The target was the Hpt domain protein from Marinomonas spartinae.

Target sequence: MVETVVFDFNDFKNRMASSNELMALVAAEFLREAAYLVSQLDESIQAEDWLQVAQVAHRLKGASAEVSGQAMTESARAIEFAAKEGDFSVIAELYVALNKYYVALRDELSEFLLAK

Starting minibinder sequence: SEEERLAAMREFILIVAGMLKKAKHGWLKRALKLFLRQPMPPLPEEVEAVIAASDAADAAGETEDDRDFNQ

Structure prediction before any mutation:
């Protein structure tokens, strides 16, 4: 059985050298950046600016990986790949999946921040 | 002991500076710099150099825009 991991807390903790303070600062900056990039992705898809779609998806993939958001990372990778391969018709569906995982990751990170 | 605690803090600060040196994204660099610039004992010179290099790269446009990440 393959499990979709929205947020791998232990991996994130390891990446941040087990520092709750560093995790909090990185999570907060990610939430700001991710909100901007997801908005930019949606705009780029609506504008059919496929080069921009690939660029923004690439950044989302890297950003979500840094906070161990595996599902969002995989969804961003799928969008980046589709845009680069010219498979444009599937990108709207892939965006719906990415947005779903972004919201779930955002909620988990926000809950971590409030628990402080 | 206090000596052991201070040594551990300095070692951790160097680890975070290493993360900053490897970081490619502006948002991550910002978070790491916010951590390193919190009120605390003076930073080691090598950490200040890493921060300065990161600031210089930001000014040169080498951050966050899918430019060459220089690995």
């Amino acid at each position: 059985m393959v499990e979709t991991v929205v947020f791998d807390f232990n991996d994130f903790k390891n990446r941040m050298a087990s520092s709750n303070e560093l995790m909090a600062l990185v999570a907060a900056e990610f939430l700001r950046e991710a909100a901007y990039l997801v908005s930019q992705l949606d705009e780029s898809i609506q504008a059919e600016d496929w080069l921009q779609v690939a660029q923004v998806a690439h950044r989302l993939k890297g950003a979500s990986a840094e906070v161990s958001g595996q599902a969002m990372t995989e969804s961003a990778r799928a969008i980046e790949f589709a845009a680069k391969e010219g498979d444009f018709s599937v990108i709207a569906e892939l965006y719906v999946a990415l947005n779903k995982y972004y919201v779930a990751l955002r909620d988990e990170l926000s809950e971590f921040l409030l628990a402080k | 002991s206090e000596e052991e605690r201070l040594a551990a803090m300095r070692e951790f600060i160097l680890i975070v500076a290493g993360m900053l040196k490897k970081a490619k994204h502006g948002w991550l660099k910002r978070a790491l710099k916010l951590f390193l610039r919190q009120p605390m004992p003076p930073l080691p010179e090598e950490v200040e150099a890493v921060i300065a290099a990161s600031d210089a790269a930001d000014a040169a446009g080498e951050t966050e825009d899918d430019r060459d990440f220089n690995q």

Structures and outcomes alike were computed, not measured, so every statement about binding is a prediction resting on a modeled interface score.

## Mutant 1: F12Y, F35H

The binder replacements F12Y and F35H were predicted to be deleterious. In the starting design, F12 in helix 1 rested on target A17 and S19, while F35 in helix 2 covered target E21, L22 and L25. The mutant could not be placed reliably. Polar histidine may have suited the two leucines poorly, although neither replacement was tested alone.

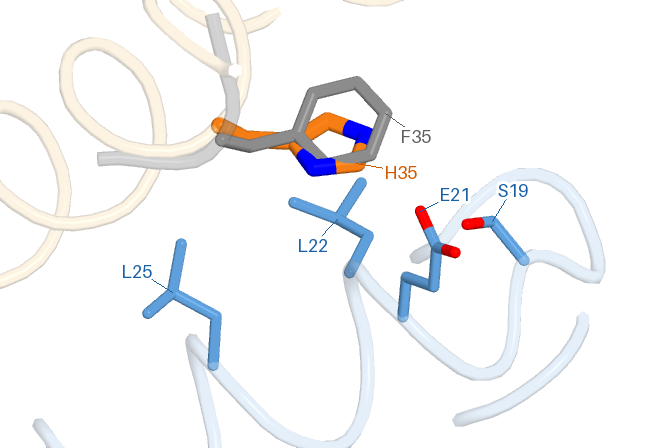
F35H is shown near target E21, L22 and L25, with the old side chain gray, the new one orange and target residues blue. In every panel, a dashed line is a polar contact in that particular model; the description keeps to bonds found in a majority of the models.

## Mutant 2: Q38L, D65Y

With Q38L and D65Y, predicted affinity was about the same, and the starting design remained the parent sequence. Binder position 38 exchanged a hydrogen bond to target E21 for packing against it. In the binder's tail loop, position 65 traded its backbone hydrogen bond to target R59 for one to H58, with the tyrosine lying against R59. These exchanges may have balanced out.

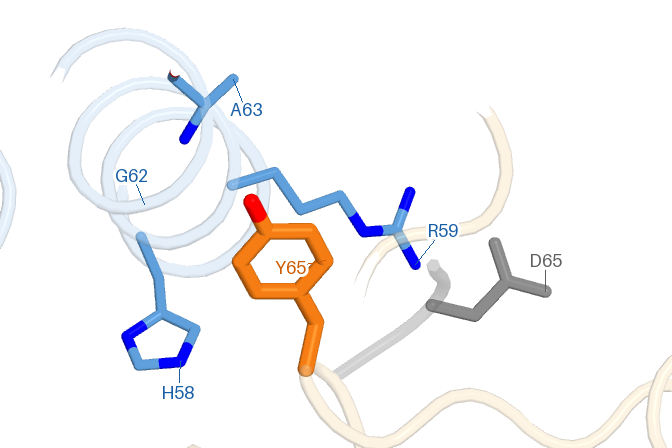
D65Y is shown near target H58 and R59, with the old binder overlaid on the new pose.

## Mutant 3: W27T, F69Q

The mutant carrying W27T and F69Q was predicted to bind more weakly. Binder W27, in helix 2, had spanned target V26, E29, F30, E33, A63 and E66, whereas the tail's F69 had no consistent partner. No dependable pose emerged, plausibly because a small threonine could not cover the same surface as an indole ring.

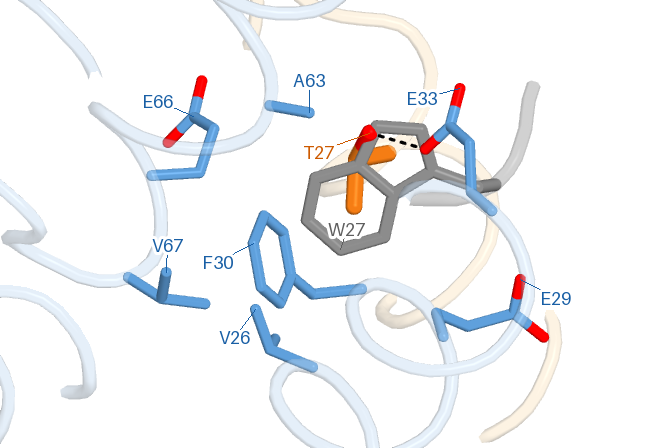
W27T is shown among target V26, E29, F30, E33, A63 and E66.

## Mutant 4: L32F, L34T

Predicted affinity was far lower with L32F and L34T. In binder helix 2, L32 had leaned on target L22, and L34 had grazed target L25 and E29. The mutant's placement was uncertain. Phenylalanine may have crowded target L22, or beta-branched threonine may have destabilized the helix.

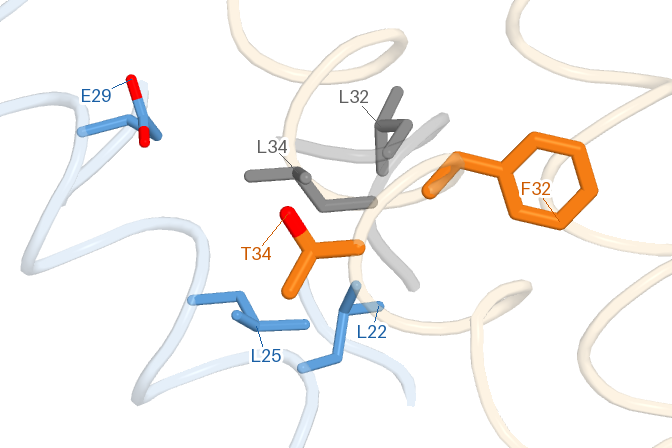
L32F and L34T are overlaid on the earlier pose beside target L22, L25 and E29.

## Mutant 5: L34Q, E64D

L34Q and E64D together were predicted to be neutral and were not kept. Binder Q34 settled against target L25, while position 64 lost its backbone hydrogen bond to target R59. Perhaps in compensation, binder D66 formed a salt bridge with R59, and binder F69 reached target L51 and A54.

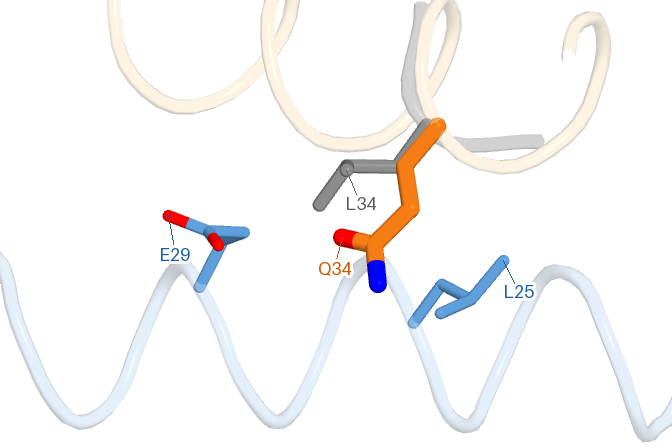
L34Q is shown beside target L25 and E29.

## Mutant 6: Q38H, D65Y

Combining Q38H with D65Y gave a mutant far inferior by the score. The original residues had hydrogen-bonded to target E21 and R59, respectively, but the new complex was too uncertain to interpret. Because D65Y had been tolerated alongside Q38L, the histidine or this particular pairing was the likelier cause.

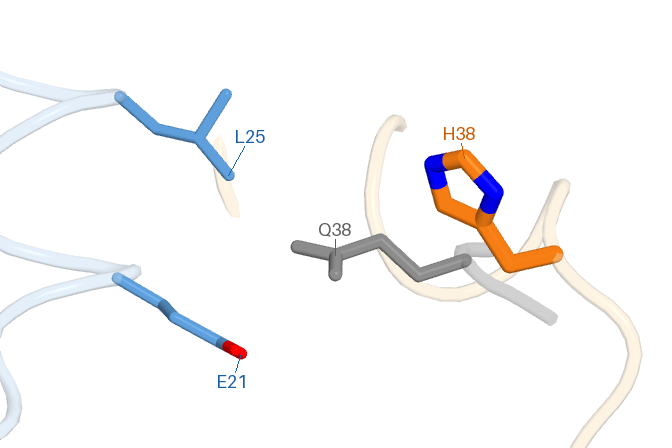
Q38H is shown beside target E21 and L25.

## Mutant 7: Q38E, D66E

Q38E and D66E left predicted affinity essentially unchanged, so the parent sequence stood. At binder position 38, a hydrogen bond to target E21 gave way to two neighboring negative charges, while binder E66 only brushed target R59. New contacts from binder H25, D68 and F69 to target E66, H58 and L51, respectively, may have offset the repulsion.

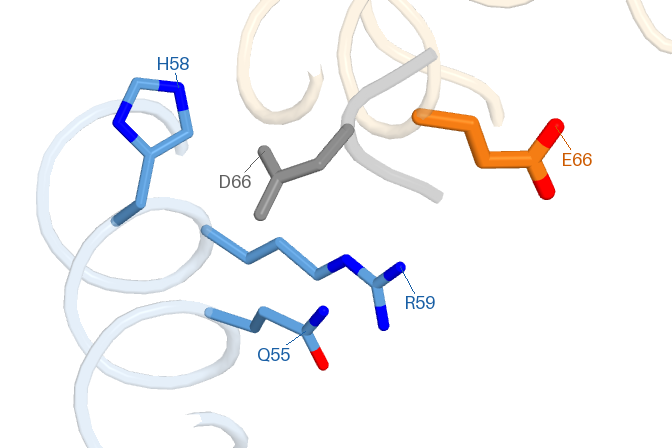
D66E is shown near target Q55, H58 and R59.

## Mutant 8: P39F, D66E

With P39F and D66E, predicted affinity was higher, and this mutant became the parent sequence. Binder E66, one methylene longer than aspartate, formed a salt bridge with target R59, and binder F69 settled onto target A54, Q55 and H58. Loop position 39 had no lasting target contact before or after. Since D66E had made no such bridge in mutant 7, replacing the rigid proline may have helped indirectly.

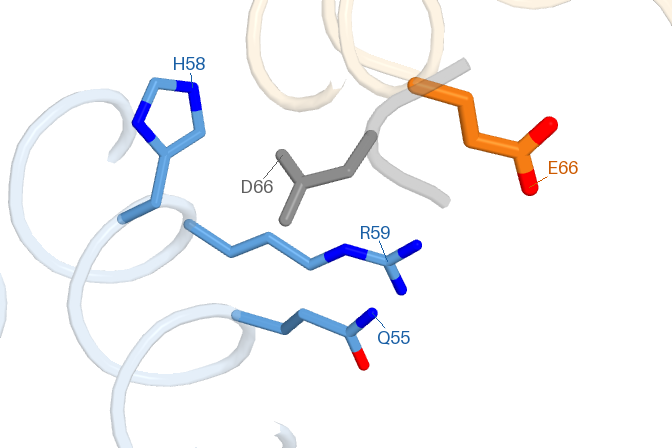
D66E is shown with target Q55, H58 and R59.

## Mutant 9: F35R, D65N

The pair F35R and D65N was predicted to be deleterious. Binder R35 still lay against target L22 and L25 but no longer against E21, and formed no salt bridge with it. Binder N65 gained a backbone hydrogen bond to target R59, while binder F69 left target A54 and H58. A flexible, charged side chain probably suited the leucine patch less well than an aromatic ring.

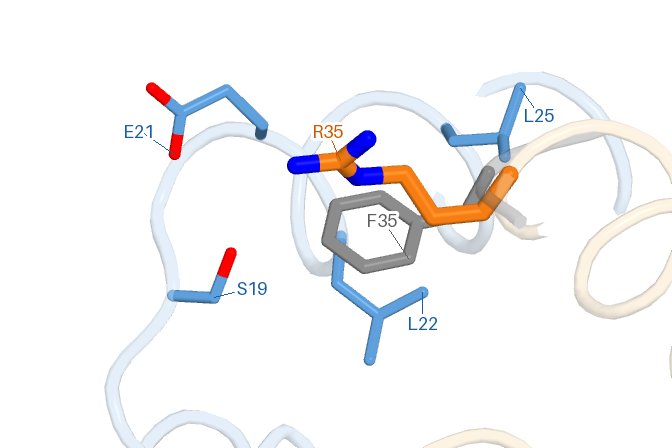
F35R is shown beside target E21, L22 and L25.

## Mutant 10: M19Q, R30K

After M19Q and R30K, the design was predicted to bind more weakly. M19 in binder helix 1 had nestled against target M16 and L22, which polar glutamine merely skimmed. Binder K30 kept the positive charge but lost arginine's salt bridge to target E29. Either loss could have accounted for the result.

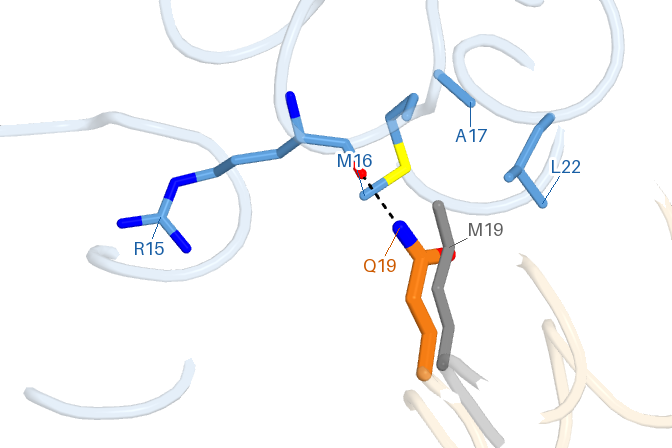
M19Q is shown near target R15, M16 and L22.

## Mutant 11: F12M, E66D

F12M and E66D were jointly predicted to be beneficial and entered the parent sequence, undoing D66E while retaining P39F. Flexible binder M12 touched target A17 and S19, where the previous parent's F12 had reached only A17, and binder L34 now met target L25. These gains apparently outweighed losing the tail's salt bridge to target R59 and binder F69's packing against target A54, H58 and K84.

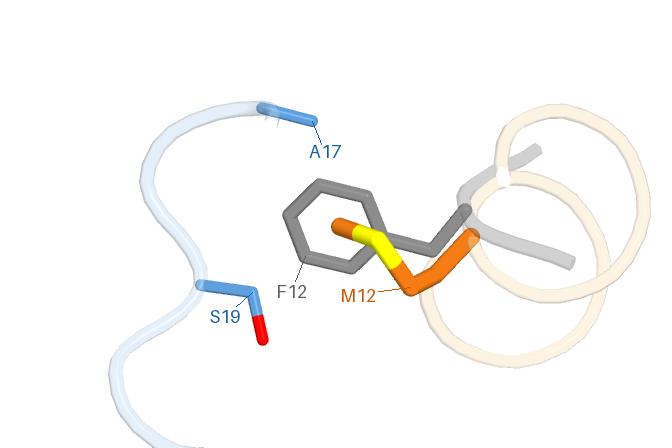
F12M is shown beside target A17 and S19.

## Mutant 12: H25K, L28V

The mutant with H25K and L28V was comparable by the score and was not adopted. Binder loop residue K25 stayed against target G62 and added a salt bridge to target E66. The shorter V28 still touched that glutamate but lost target V26, as did binder W27. A new charge pair may have been canceled by poorer hydrophobic packing.

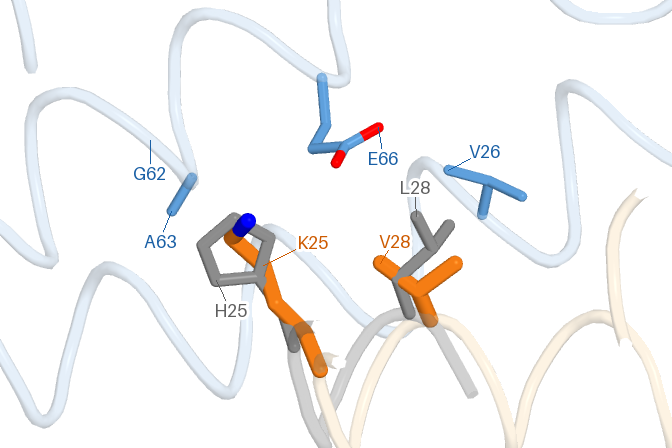
H25K and L28V are shown near target V26, G62 and E66.

## Mutant 13: L28Y, F35V

L28Y with F35V was predicted to be strongly deleterious. Binder Y28 added target M16 to that position's partners, but the smaller V35 lost target E21, and binder M12 and L34 slipped off target A17 and L25. Extra bulk at one site and too little at the other may have shifted the helices.

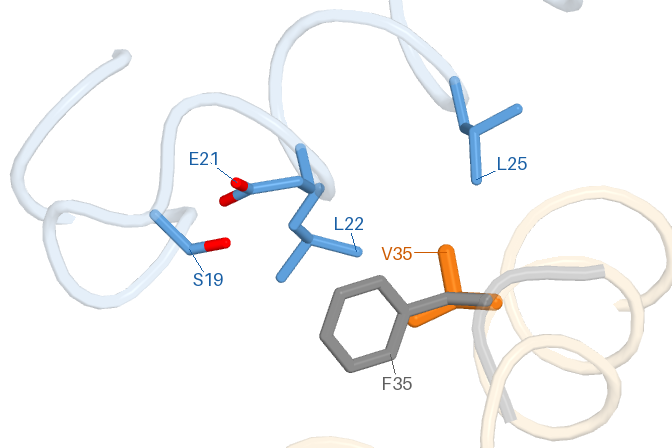
F35V is shown beside target E21, L22 and L25.

## Mutant 14: K24R, L32M

With K24R and L32M, the mutant was predicted to bind more tightly, and both replacements were carried forward. Binder M32 rested against target L22, which leucine had only grazed in the parent sequence, perhaps because an unbranched chain reached farther. Loop position 24 remained without a steady partner. In the tail, D66, R67 and F69 engaged target R59, H58 and L51, respectively, a shift the local contacts did not explain.

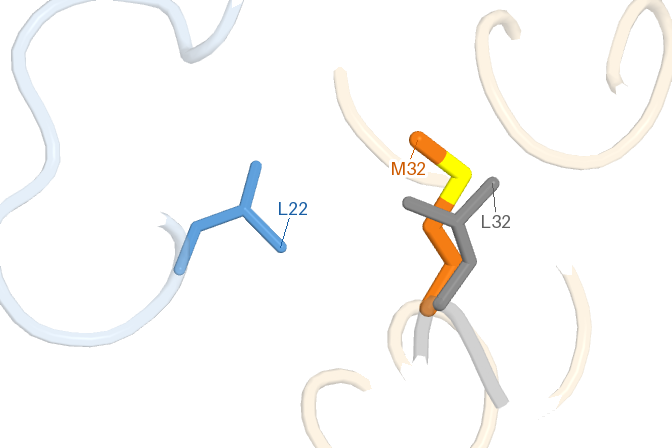
L32M is shown beside target L22.

## Mutant 15: V16I, R30Y

Predicted affinity was lower with V16I and R30Y. I16 in binder helix 1 made fuller contact with target L22, but binder M19 lost that leucine and M12 lost target A17. Binder Y30 still lay against target E29 but, being uncharged, could not preserve the salt bridge, which probably contributed.

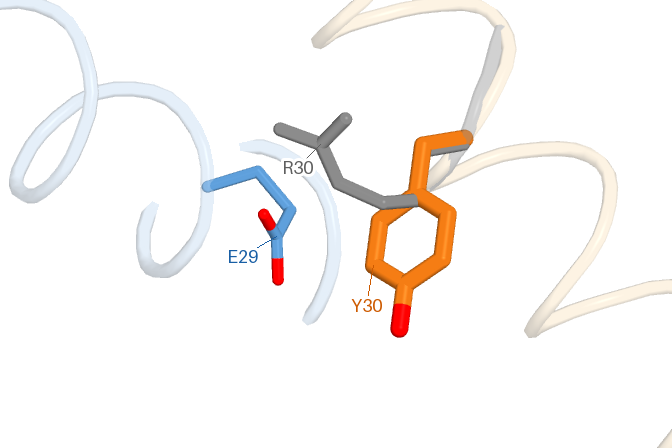
R30Y is shown beside target E29.

## Mutant 16: A31F, L34H

A31F and L34H produced a mutant predicted to bind far more weakly. Binder A31 had fitted against target L25, V26 and E29, with binder L34 also on L25. No trustworthy arrangement was found. A phenyl ring probably could not fit in the methyl group's space, though histidine may also have impaired packing.

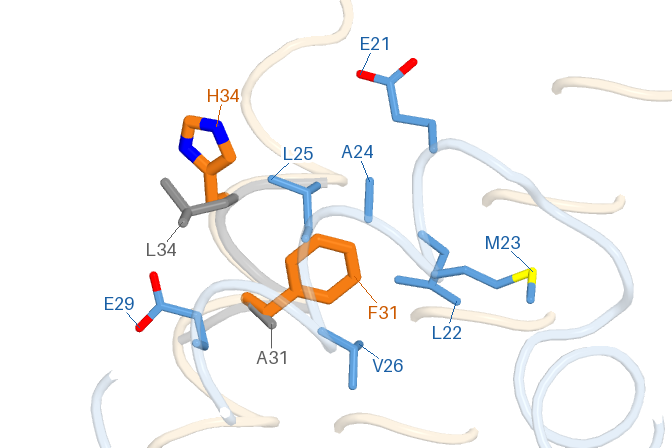
A31F and L34H are overlaid on the earlier pose near target L25, V26 and E29.

## Mutant 17: Q38H, F69W

The Q38H and F69W mutant was inferior by the score. Binder Q38 had hydrogen-bonded to target E21, and binder F69 had lain among target L51, A54, Q55, H58 and K84. Neither new residue held a steady contact, and tryptophan may have been too large for that site. Binder F39 moved onto target E21 and L25, evidently without making up the difference.

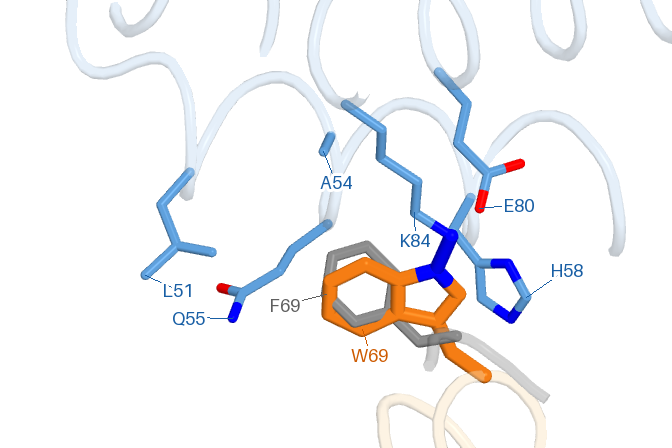
F69W is shown near target L51, A54, Q55, H58 and K84.

## Mutant 18: R30F, F35M

With R30F and F35M, predicted affinity was much lower. The replacements removed both the charge that had paired with target E29 and the ring that had covered target E21, L22 and L25. The mutant's pose was unresolved, and the two effects could not be separated.

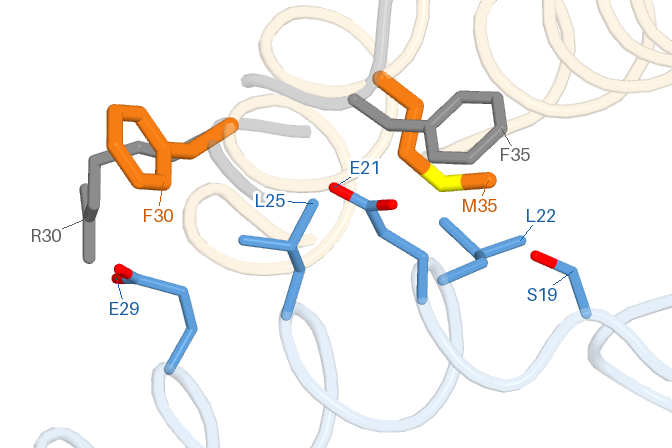
R30F and F35M are overlaid on the earlier pose near target E21, L22, L25 and E29.

## What the predictions favored

Mutant 14 was the best design, far superior to the start by the score, with a confidently modeled interface. It carried F12M, K24R, L32M and P39F.

Final sequence: SEEERLAAMREMILIVAGMLKKARHGWLKRAMKLFLRQFMPPLPEEVEAVIAASDAADAAGETEDDRDFNQ

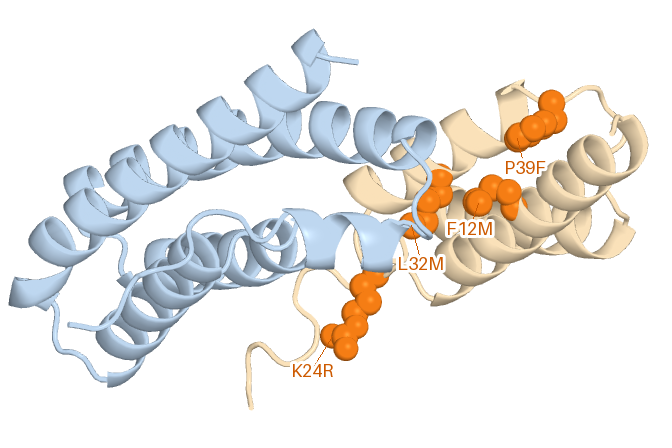
The final complex is shown with the target pale blue, the binder pale orange and side chains differing from the start as orange spheres.

The predictions favored a largely hydrophobic face on binder helix 2: a broad W27 over target V26, F30 and A63, leucine at 28, a small A31, and aromatic F35 beside L34 on the target's L22 and L25 patch. Flexible methionines at binder positions 12, 19 and 32 covered the region from target M16 to L22. At the edges, binder R30 paired with target E29, and binder Q38 hydrogen-bonded to target E21. The tail's contacts were more variable, with an acidic residue at 66 meeting target R59 and F69 lying near target A54 and H58.

Because replacements came in pairs, these individual preferences remained inferences. The predictions argued against shrinking W27, putting aromatic bulk at 28, 31 or 32, making position 19 polar, placing histidine at 38, enlarging F69, or giving up R30 or F35.